Mutating a minibinder against a ribonuclease P protein

The target was the protein component of ribonuclease P, the enzyme that trims precursor tRNA, from Candidatus Kaiserbacteria. Its site combined a largely nonpolar strand surface with basic side chains on a nearby helix and loops. All structures and binding outcomes here were predicted by computation, and none was measured in an experiment.

Target sequence: MTRDVRLKRADVAAFGRPSKRFHGALFSLSVAPLPPVRQWAYACIVSKRVAGKATHRNRIKRRCREAARRSLKEFPPQKPAALVFRAKEAAGEATFADIDADVRALVDKIARTGYNLSQ

Starting binder, 92 residues: EEVIEIDVDDLIDEDEEIDADKAFEKVKREIKKKLSKIKKGKKLYLIIFVDGDNFGSEEKLEKFLKKLEKFVEELEKEFGDKLEVYIFLIDQ

Modelled complex:
């Protein structure tokens, strides 16, 4: 029996509509519902406009992922959520401490106020 | 239960230009690598994040997605009810 791939594509379409974004100084955060397989899943996106070299983009991604992992553990979302952090151009020159603080603030805000899916 | 997360943007983000076929082969290789580490009999969730910006054109993205969809169908045949796949296409 073939799995319901269309349901997964419907989830992709819904996620691709920016119904709610949260903005920090260095990142924006888009949130979508996640099946209750786990409480969260996340991705960190850094475009070439933010950093021209892949090694630099990878450094930003690693810092963002680590900050997200720690922050989500401390401030888990109220409902299962897929989270996408997208670096703004300012992130290209940010320290790890700046990235950590920005990501943490975004995650904390989601945990405290919810996201558009609960509305 | 086991969850595998694949960030396609992370896998294909290189200084060299990459085409859809090479991007897909990298993703396929990583998925198979992670699948080989999963214990038999466990329910498995495969979560794939795709950012279209890395492909440079809508045509390249569509080619990649077609290859990915075909591969997912093959995985679903292989794993049956033990596998659920979720593809998140980011920033449309």
């Amino acid at each position: 029996m073939t799995r319901d791939v269309r349901l997964k594509r419907a989830d992709v379409a819904a996620f691709g509509r920016p119904s709610k974004r949260f903005h920090g100084a260095l990142f924006s955060l888009s949130v979508a519902p996640l099946p209750p397989v786990r409480q969260w899943a996340y991705a960190c996106i850094v475009s070439k406009r933010v950093a021209g070299k892949a090694t630099h983009r990878n450094r930003i991604k690693r810092r963002c992922r680590e900050a997200a992992r720690r922050s989500l553990k401390e401030f888990p979302p109220q409902k299962p959520a897929a989270l996408v952090f997208r670096a703004k151009e300012a992130a290209g020159e940010a320290t790890f401490a700046d990235i950590d603080a920005d990501v943490r603030a975004l995650v904390d805000k989601i945990a405290r106020t919810g996201y558009n899916l609960s509305q | 239960e086991e969850v595998i997360e694949i960030d396609v943007d992370d896998l294909i983000d290189e200084d060299e230009e990459i085409d859809a076929d090479k991007a897909f082969e990298k993703v396929k290789r990583e998925i198979k690598k992670k699948l080989s580490k999963i214990k038999k009999g466990k329910k498995l969730y495969l979560i794939i994040f795709v950012d279209g910006d890395n492909f440079g054109s809508e045509e390249k993205l569509e080619k990649f997605l077609k290859k990915l969809e075909k591969f997912v169908e093959e995985l679903e045949k292989e794993f049956g009810d033990k596998l659920e796949v979720y593809i998140f296409l980011i920033d449309q």

At the start, binder F49, F88 and I90 lay against the target's strands, while binder D9, D10 and D13 formed salt bridges with the target's R57, K61 and R65 between them. Every mutation was made in the binder, and each mutant was compared with the parent sequence, the best design up to that point.

Mutant 1. D13E with F49S was computed to be unfavorable. No reliable binding pose emerged. Loop residue D13 had paired with target R57 and K61, and F49, on the second strand, had covered target A41, Y42, A43, A82 and V84. Glutamate retained the charge, whereas serine removed a large nonpolar surface, making F49S the likelier cause. The parent sequence was kept.

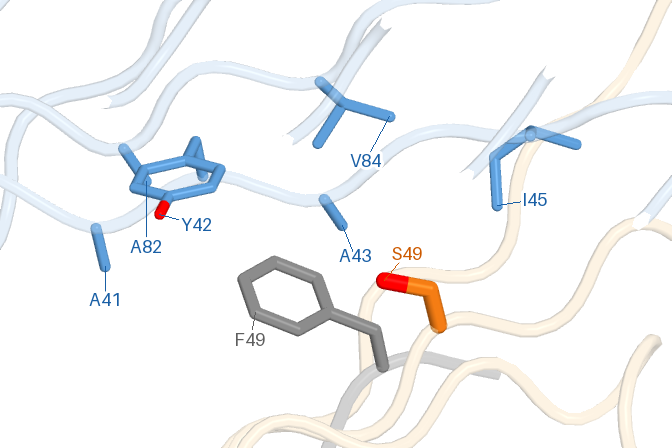
F49S near target A41, Y42, A43, A82 and V84, with the old side chain gray, the new one orange and target residues blue. Each close-up shows one of several predicted models, with close polar atoms joined by dashes; the text counts only contacts that most of the models share.

Mutant 2. E14G with D91E was computed to be favorable. Loop position 14 only grazed the target before and after. At the end of the third strand, D91 had hardly reached the target, but E91 rested against target V12 and made a backbone hydrogen bond to target R21. Glutamate's extra reach may have helped, though the two mutations were not separated. Both entered the parent sequence.

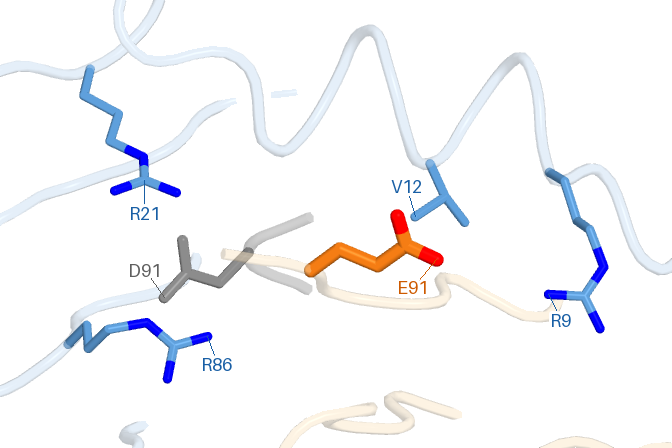
D91E near target R9, V12, R21 and R86.

Mutant 3. D9E with E76L was computed to be neutral. On the first helix, E9 preserved aspartate's contact with target I45 and salt bridge to target K61. On the third helix, L76 replaced a charge close to the acidic target D4 with packing against target V12. The pose moved, and this apparently helpful exchange brought no net gain. Neither mutation was kept.

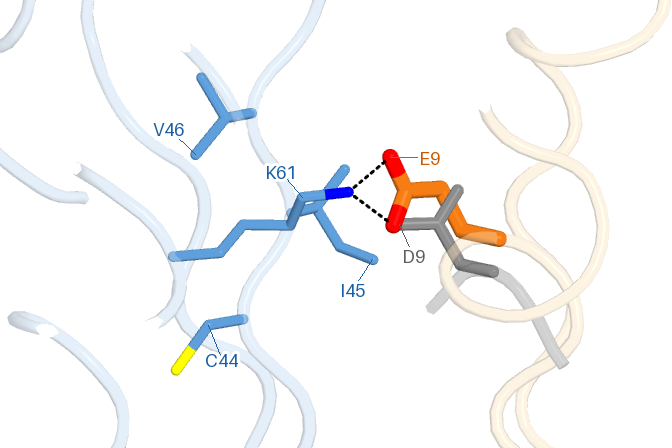
D9E near target C44, I45, V46 and K61.

Mutant 4. Q92W was also computed to be neutral. The terminal glutamine had only brushed target R21 and R86, and tryptophan found no lasting contact. A large aromatic side chain apparently had nothing to settle against at this chain end, and Q92 stayed.

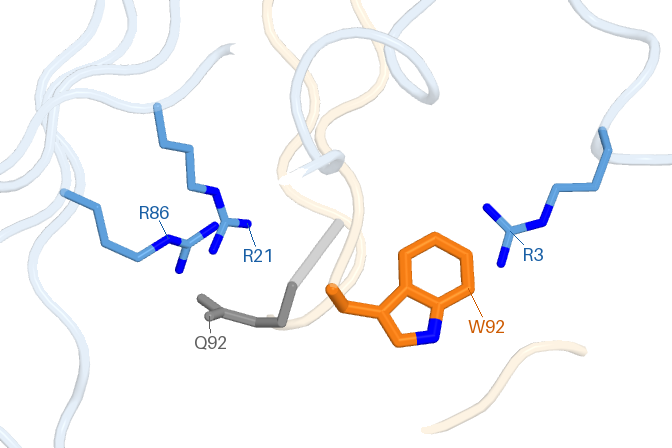
Q92W near target R3, R21 and R86.

Mutant 5. D51A was computed to be favorable. This second-strand position gave up a salt bridge to target R86 but still touched target I45. Binder G14 and E91 gained backbone hydrogen bonds to target K48 and R86, respectively, although binder D9 lost its bridge to target K61. Alanine may have avoided the cost of stripping water from a carboxylate beside nonpolar target I45. It joined the parent sequence.

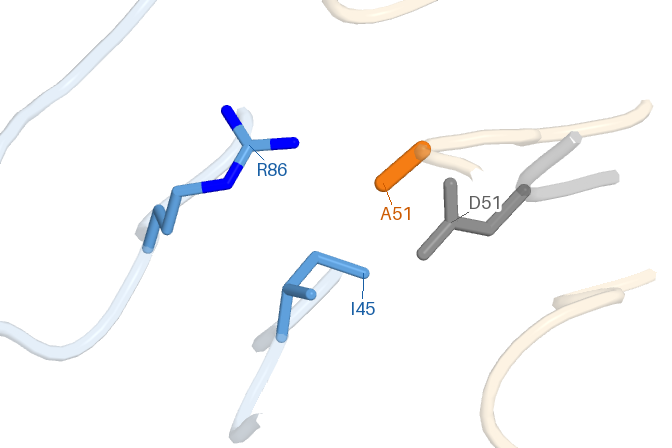
D51A near target I45 and R86.

Mutant 6. E1Y with D9Q was computed to be unfavorable. The terminal tyrosine packed against target V37 and hydrogen-bonded to its backbone, while Q9 stayed on target I45 and bonded to the backbone of target V46. However, the pose shifted, separating binder G14 from target K48 and binder D53 from target I45. Those losses may have outweighed the local gains. The pair was discarded.

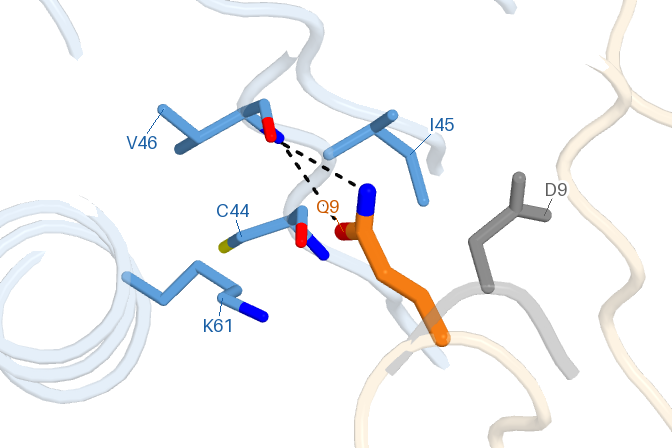
D9Q near target C44, I45, V46 and K61.

Mutant 7. I87L was computed to be neutral. Both isomers, on the third strand, touched target L7, so leucine seemed an adequate nonpolar substitute. A backbone hydrogen bond with target A13 disappeared without an evident penalty. The parent sequence retained I87.

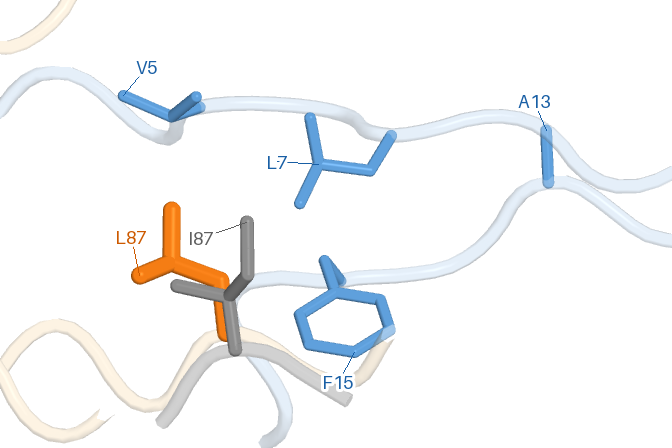
I87L near target V5, L7, A13 and F15.

Mutant 8. D53N with I90V was computed to be strongly unfavorable. In its loop, D53 had bridged to target R86 and touched target I45 and S47, whereas neutral asparagine hardly reached the arginine. On the third strand, V90 contacted target F15, I45 and V84 but lost isoleucine's backbone hydrogen bond to target R86. Weaker engagement of that arginine was a plausible cause, and neither mutation was kept.

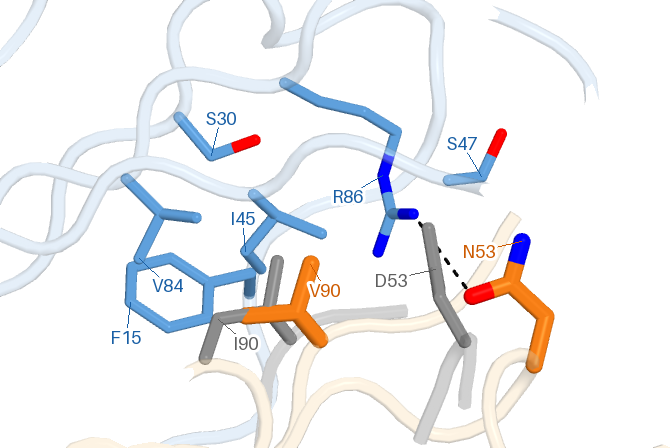
I90V and D53N near target F15, I45, S47, V84 and R86.

Mutant 9. E5Q with D9Q was computed to be favorable. On the first strand, position 5 traded a salt bridge with target R38 for a hydrogen bond to the backbone of target Y42. Q9 remained against target I45. An amide can donate hydrogen bonds and is easier to bury than a carboxylate, which may have suited both positions. Both were carried forward, so Q9 was tolerable in this pairing despite mutant 6.

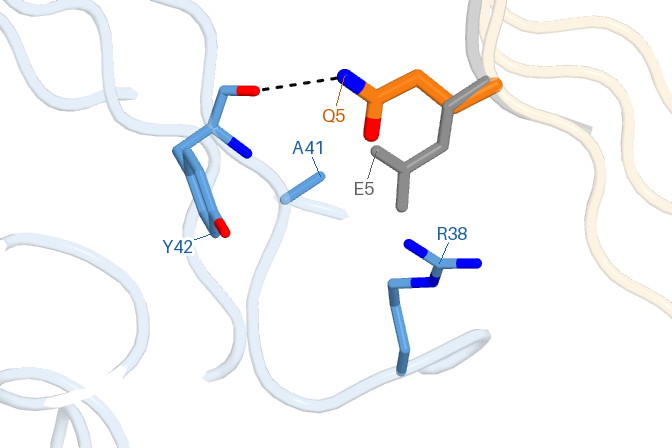
E5Q near target R38, A41 and Y42.

Mutant 10. Q5M with V85T was computed to be unfavorable. Methionine lay against target A41 and Y42 but could not reproduce glutamine's hydrogen bond. Third-strand position 85 had no stable target contact in either form. The pose moved, and binder V3 left target R38. The lost hydrogen bond or an effect of threonine on the fold could have been responsible. The parent sequence stood.

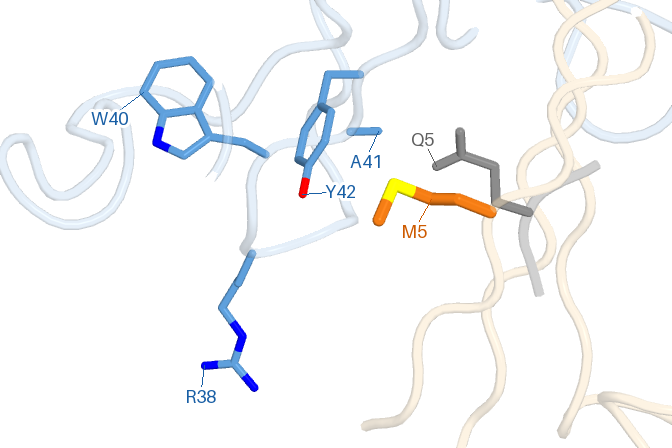
Q5M near target R38, W40, A41 and Y42.

Mutant 11. E69I was computed to be favorable. On the third helix, glutamate had touched target L7, and isoleucine packed against both target L7 and R9. Binder F88 and L89 gained contacts with target F15 and A14, respectively, and binder D53 recovered its salt bridge to target R86. A nonpolar side chain probably suited the leucine and the arginine's hydrocarbon stem better than a charged one. I69 entered the parent sequence.

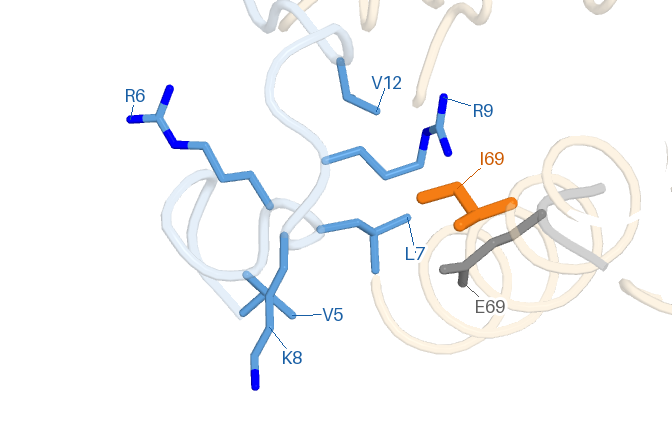
E69I near target L7, K8, R9 and V12.

Mutant 12. F49K with E58K was computed to be strongly unfavorable. The complex had no dependable pose. F49 had covered target A41, A43, A82 and V84, and E58, on the third helix, had hydrogen-bonded to the backbone of target M1 and T2. Lysine was probably ill suited to that nonpolar patch, and both mutations added positive charge against a basic target. Both were dropped.

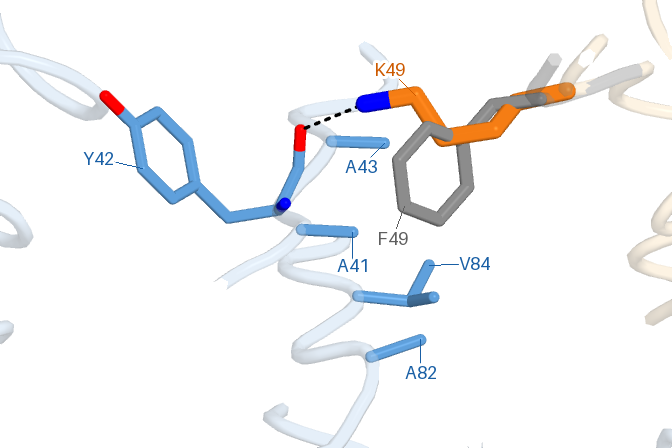
F49K near target A41, Y42, A43, A82 and V84.

Mutant 13. E73R with V85M was computed to be unfavorable. Third-helix position 73 went from grazing target R9 to grazing target D11, and M85 made no lasting contact. The pose shifted, pulling binder I69, F88 and L89 off target L7, F15 and A14, respectively. The harm seemed indirect, since neither mutated residue had contributed much contact. The pair was not kept.

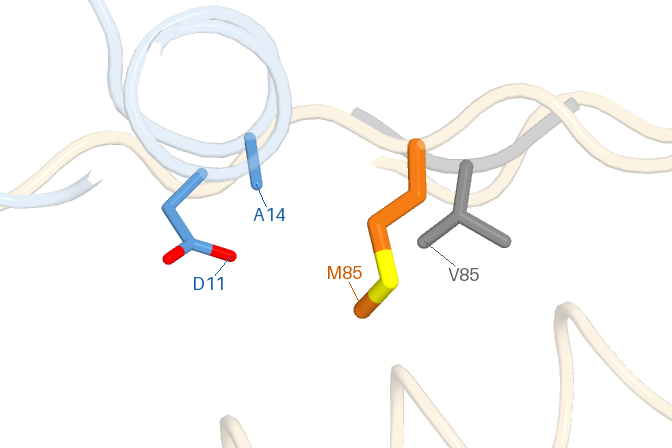
V85M near target D11 and A14.

Mutant 14. V3W with D10E was computed to be strongly unfavorable. On the first strand, tryptophan extended valine's contact with target R38 to target L34, V37 and A41. E10, on the first helix, kept the salt bridges to target K61 and R65. Elsewhere, binder L89 left target A14, and binder E91 left target F15 and R17. Added bulk may have unseated the third strand, and the parent sequence was retained.

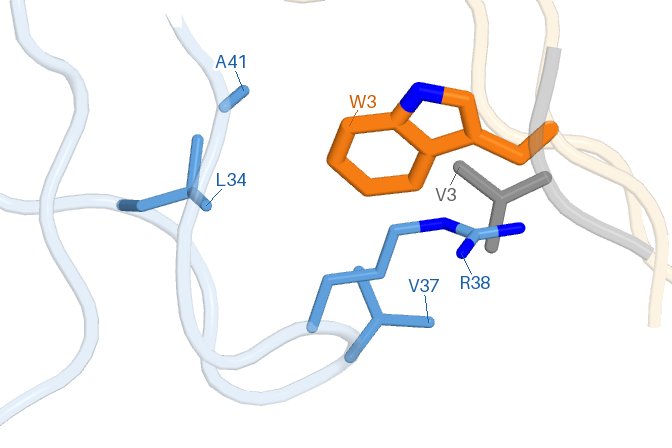
V3W near target L34, V37, R38 and A41.

Mutant 15. E84D was computed to be unfavorable. Neither acid at this third-strand position held a target contact, so direct interactions did not explain the result. Binder I69, L89 and I90 each lost packing, perhaps because aspartate is a poorer strand former. E84 stayed.

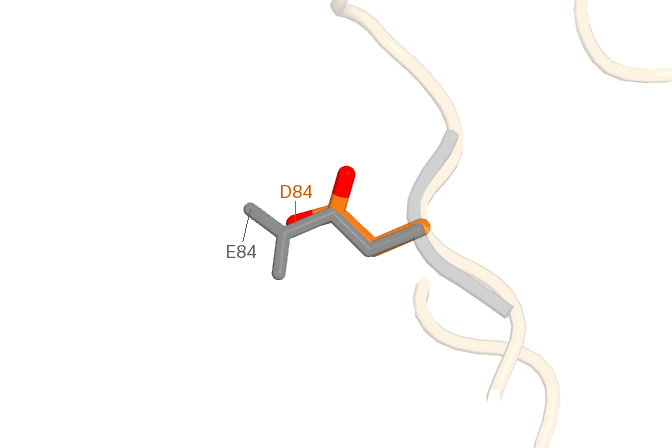
E84D, with no target residue close enough to be drawn.

Mutant 16. D53N with I90F was computed to be strongly unfavorable. Asparagine again forfeited the salt bridge to target R86. Phenylalanine kept target V84 but exchanged target F15 and I45 for S30 and A32. The pose moved, and binder L89 lost its backbone pairing with target F15. Either the missing charge or the ring's shape could have mattered, and both mutations were discarded.

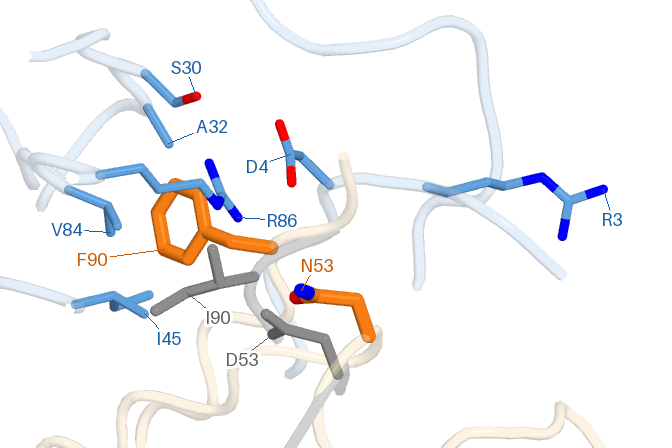
I90F and D53N near target S30, A32, I45, V84 and R86.

Mutant 17. D53W with E76Q was computed to be unfavorable. W53 touched target I45 in place of bridging to target R86. Q76 removed a possible repulsion with target D11 but also a salt bridge to target R9. Binder E91 lost packing as well. The new contact apparently could not repay two lost ion pairs, so the parent sequence was unchanged.

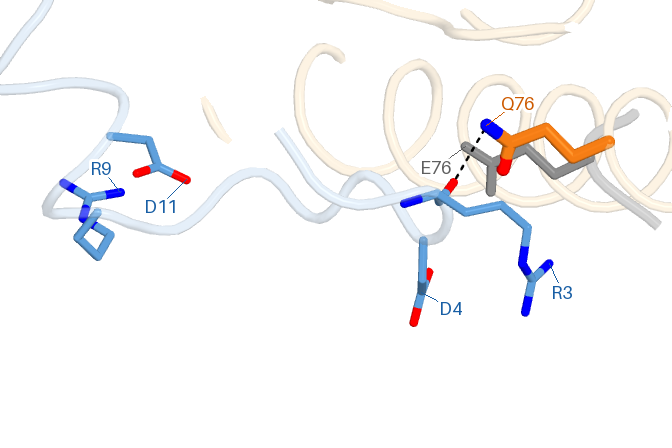
E76Q near target R3, D4, R9 and D11.

Mutant 18. L89E with I90L was computed to be strongly unfavorable. L89 had packed against target A14 and paired its backbone with target A13 and F15, whereas glutamate scarcely touched the target. L90 kept target V84 and gained a backbone hydrogen bond to target R86, but left target F15 and I45. The pose shifted, and binder E91 also lost its backbone pairing. Disrupted strand pairing was the likely cause, and neither mutation was kept.

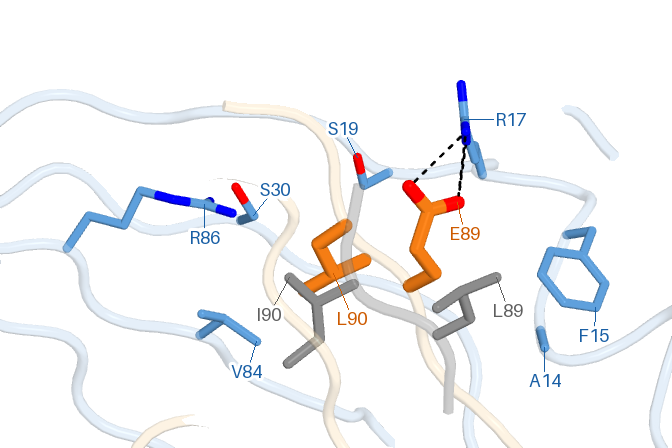
L89E and I90L near target A14, F15, R17, V84 and R86.

Mutant 19. E58H was computed to be unfavorable. Histidine rested against target M1 but lost glutamate's hydrogen bonds to the backbone of target M1 and T2. Binder E91 also left target F15 and R17. A carboxylate was probably the better partner for the target's amino terminus, and E58 was retained.

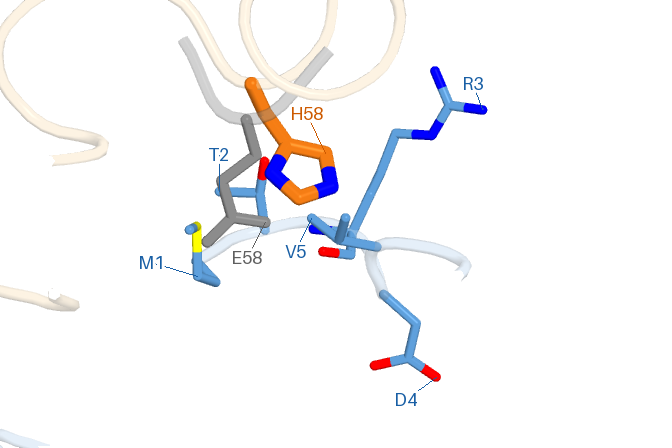
E58H near target M1, T2, R3 and D4.

The best design was mutant 11, carrying E5Q, D9Q, E14G, D51A, E69I and D91E. It was computed to be far more favorable than the starting binder, with a confidently predicted interface.

Final binder: EEVIQIDVQDLIDGDEEIDADKAFEKVKREIKKKLSKIKKGKKLYLIIFVAGDNFGSEEKLEKFLKKLIKFVEELEKEFGDKLEVYIFLIEQ

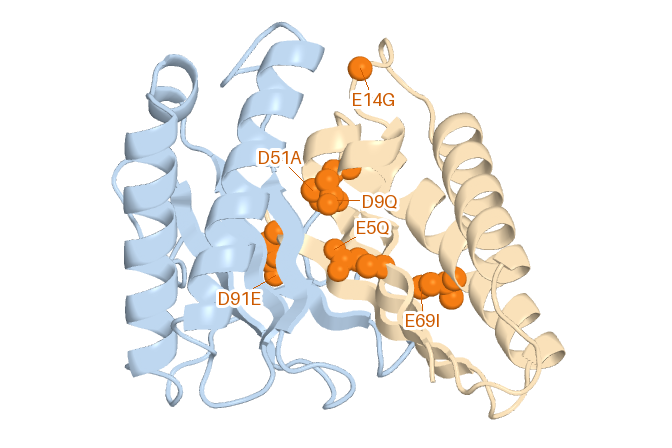
The final complex, with the target pale blue, the binder pale orange and side chains that differ from the start as orange spheres.

For this target, the predictions favored a binder strand, residues 87 to 91, paired backbone to backbone with target D11, A13 and F15. Nonpolar binder F49, F88 and I90 covered the neighboring surface, including target F15, A43, I45, A82 and V84. Single mutations supported a small uncharged residue at binder position 51, beside target I45, and a hydrophobic one at 69, beside target L7. Glutamines at 5 and 9 were favored as a pair.

Around that core, the favored design placed acids opposite basic groups: binder D10 and D13 toward target R57, K61 and R65 between them, D53 toward target R86, E76 toward target R9, and E58 at the target's amino terminus. The predictions argued against polar replacements at binder positions 49 and 89, loss of the acid at 53, reshaping I90 and added bulk at 3, although each was tried only alongside another mutation. They also disfavored shortening binder E84, and gave no advantage to extra local contacts that came at the expense of the third strand's fit.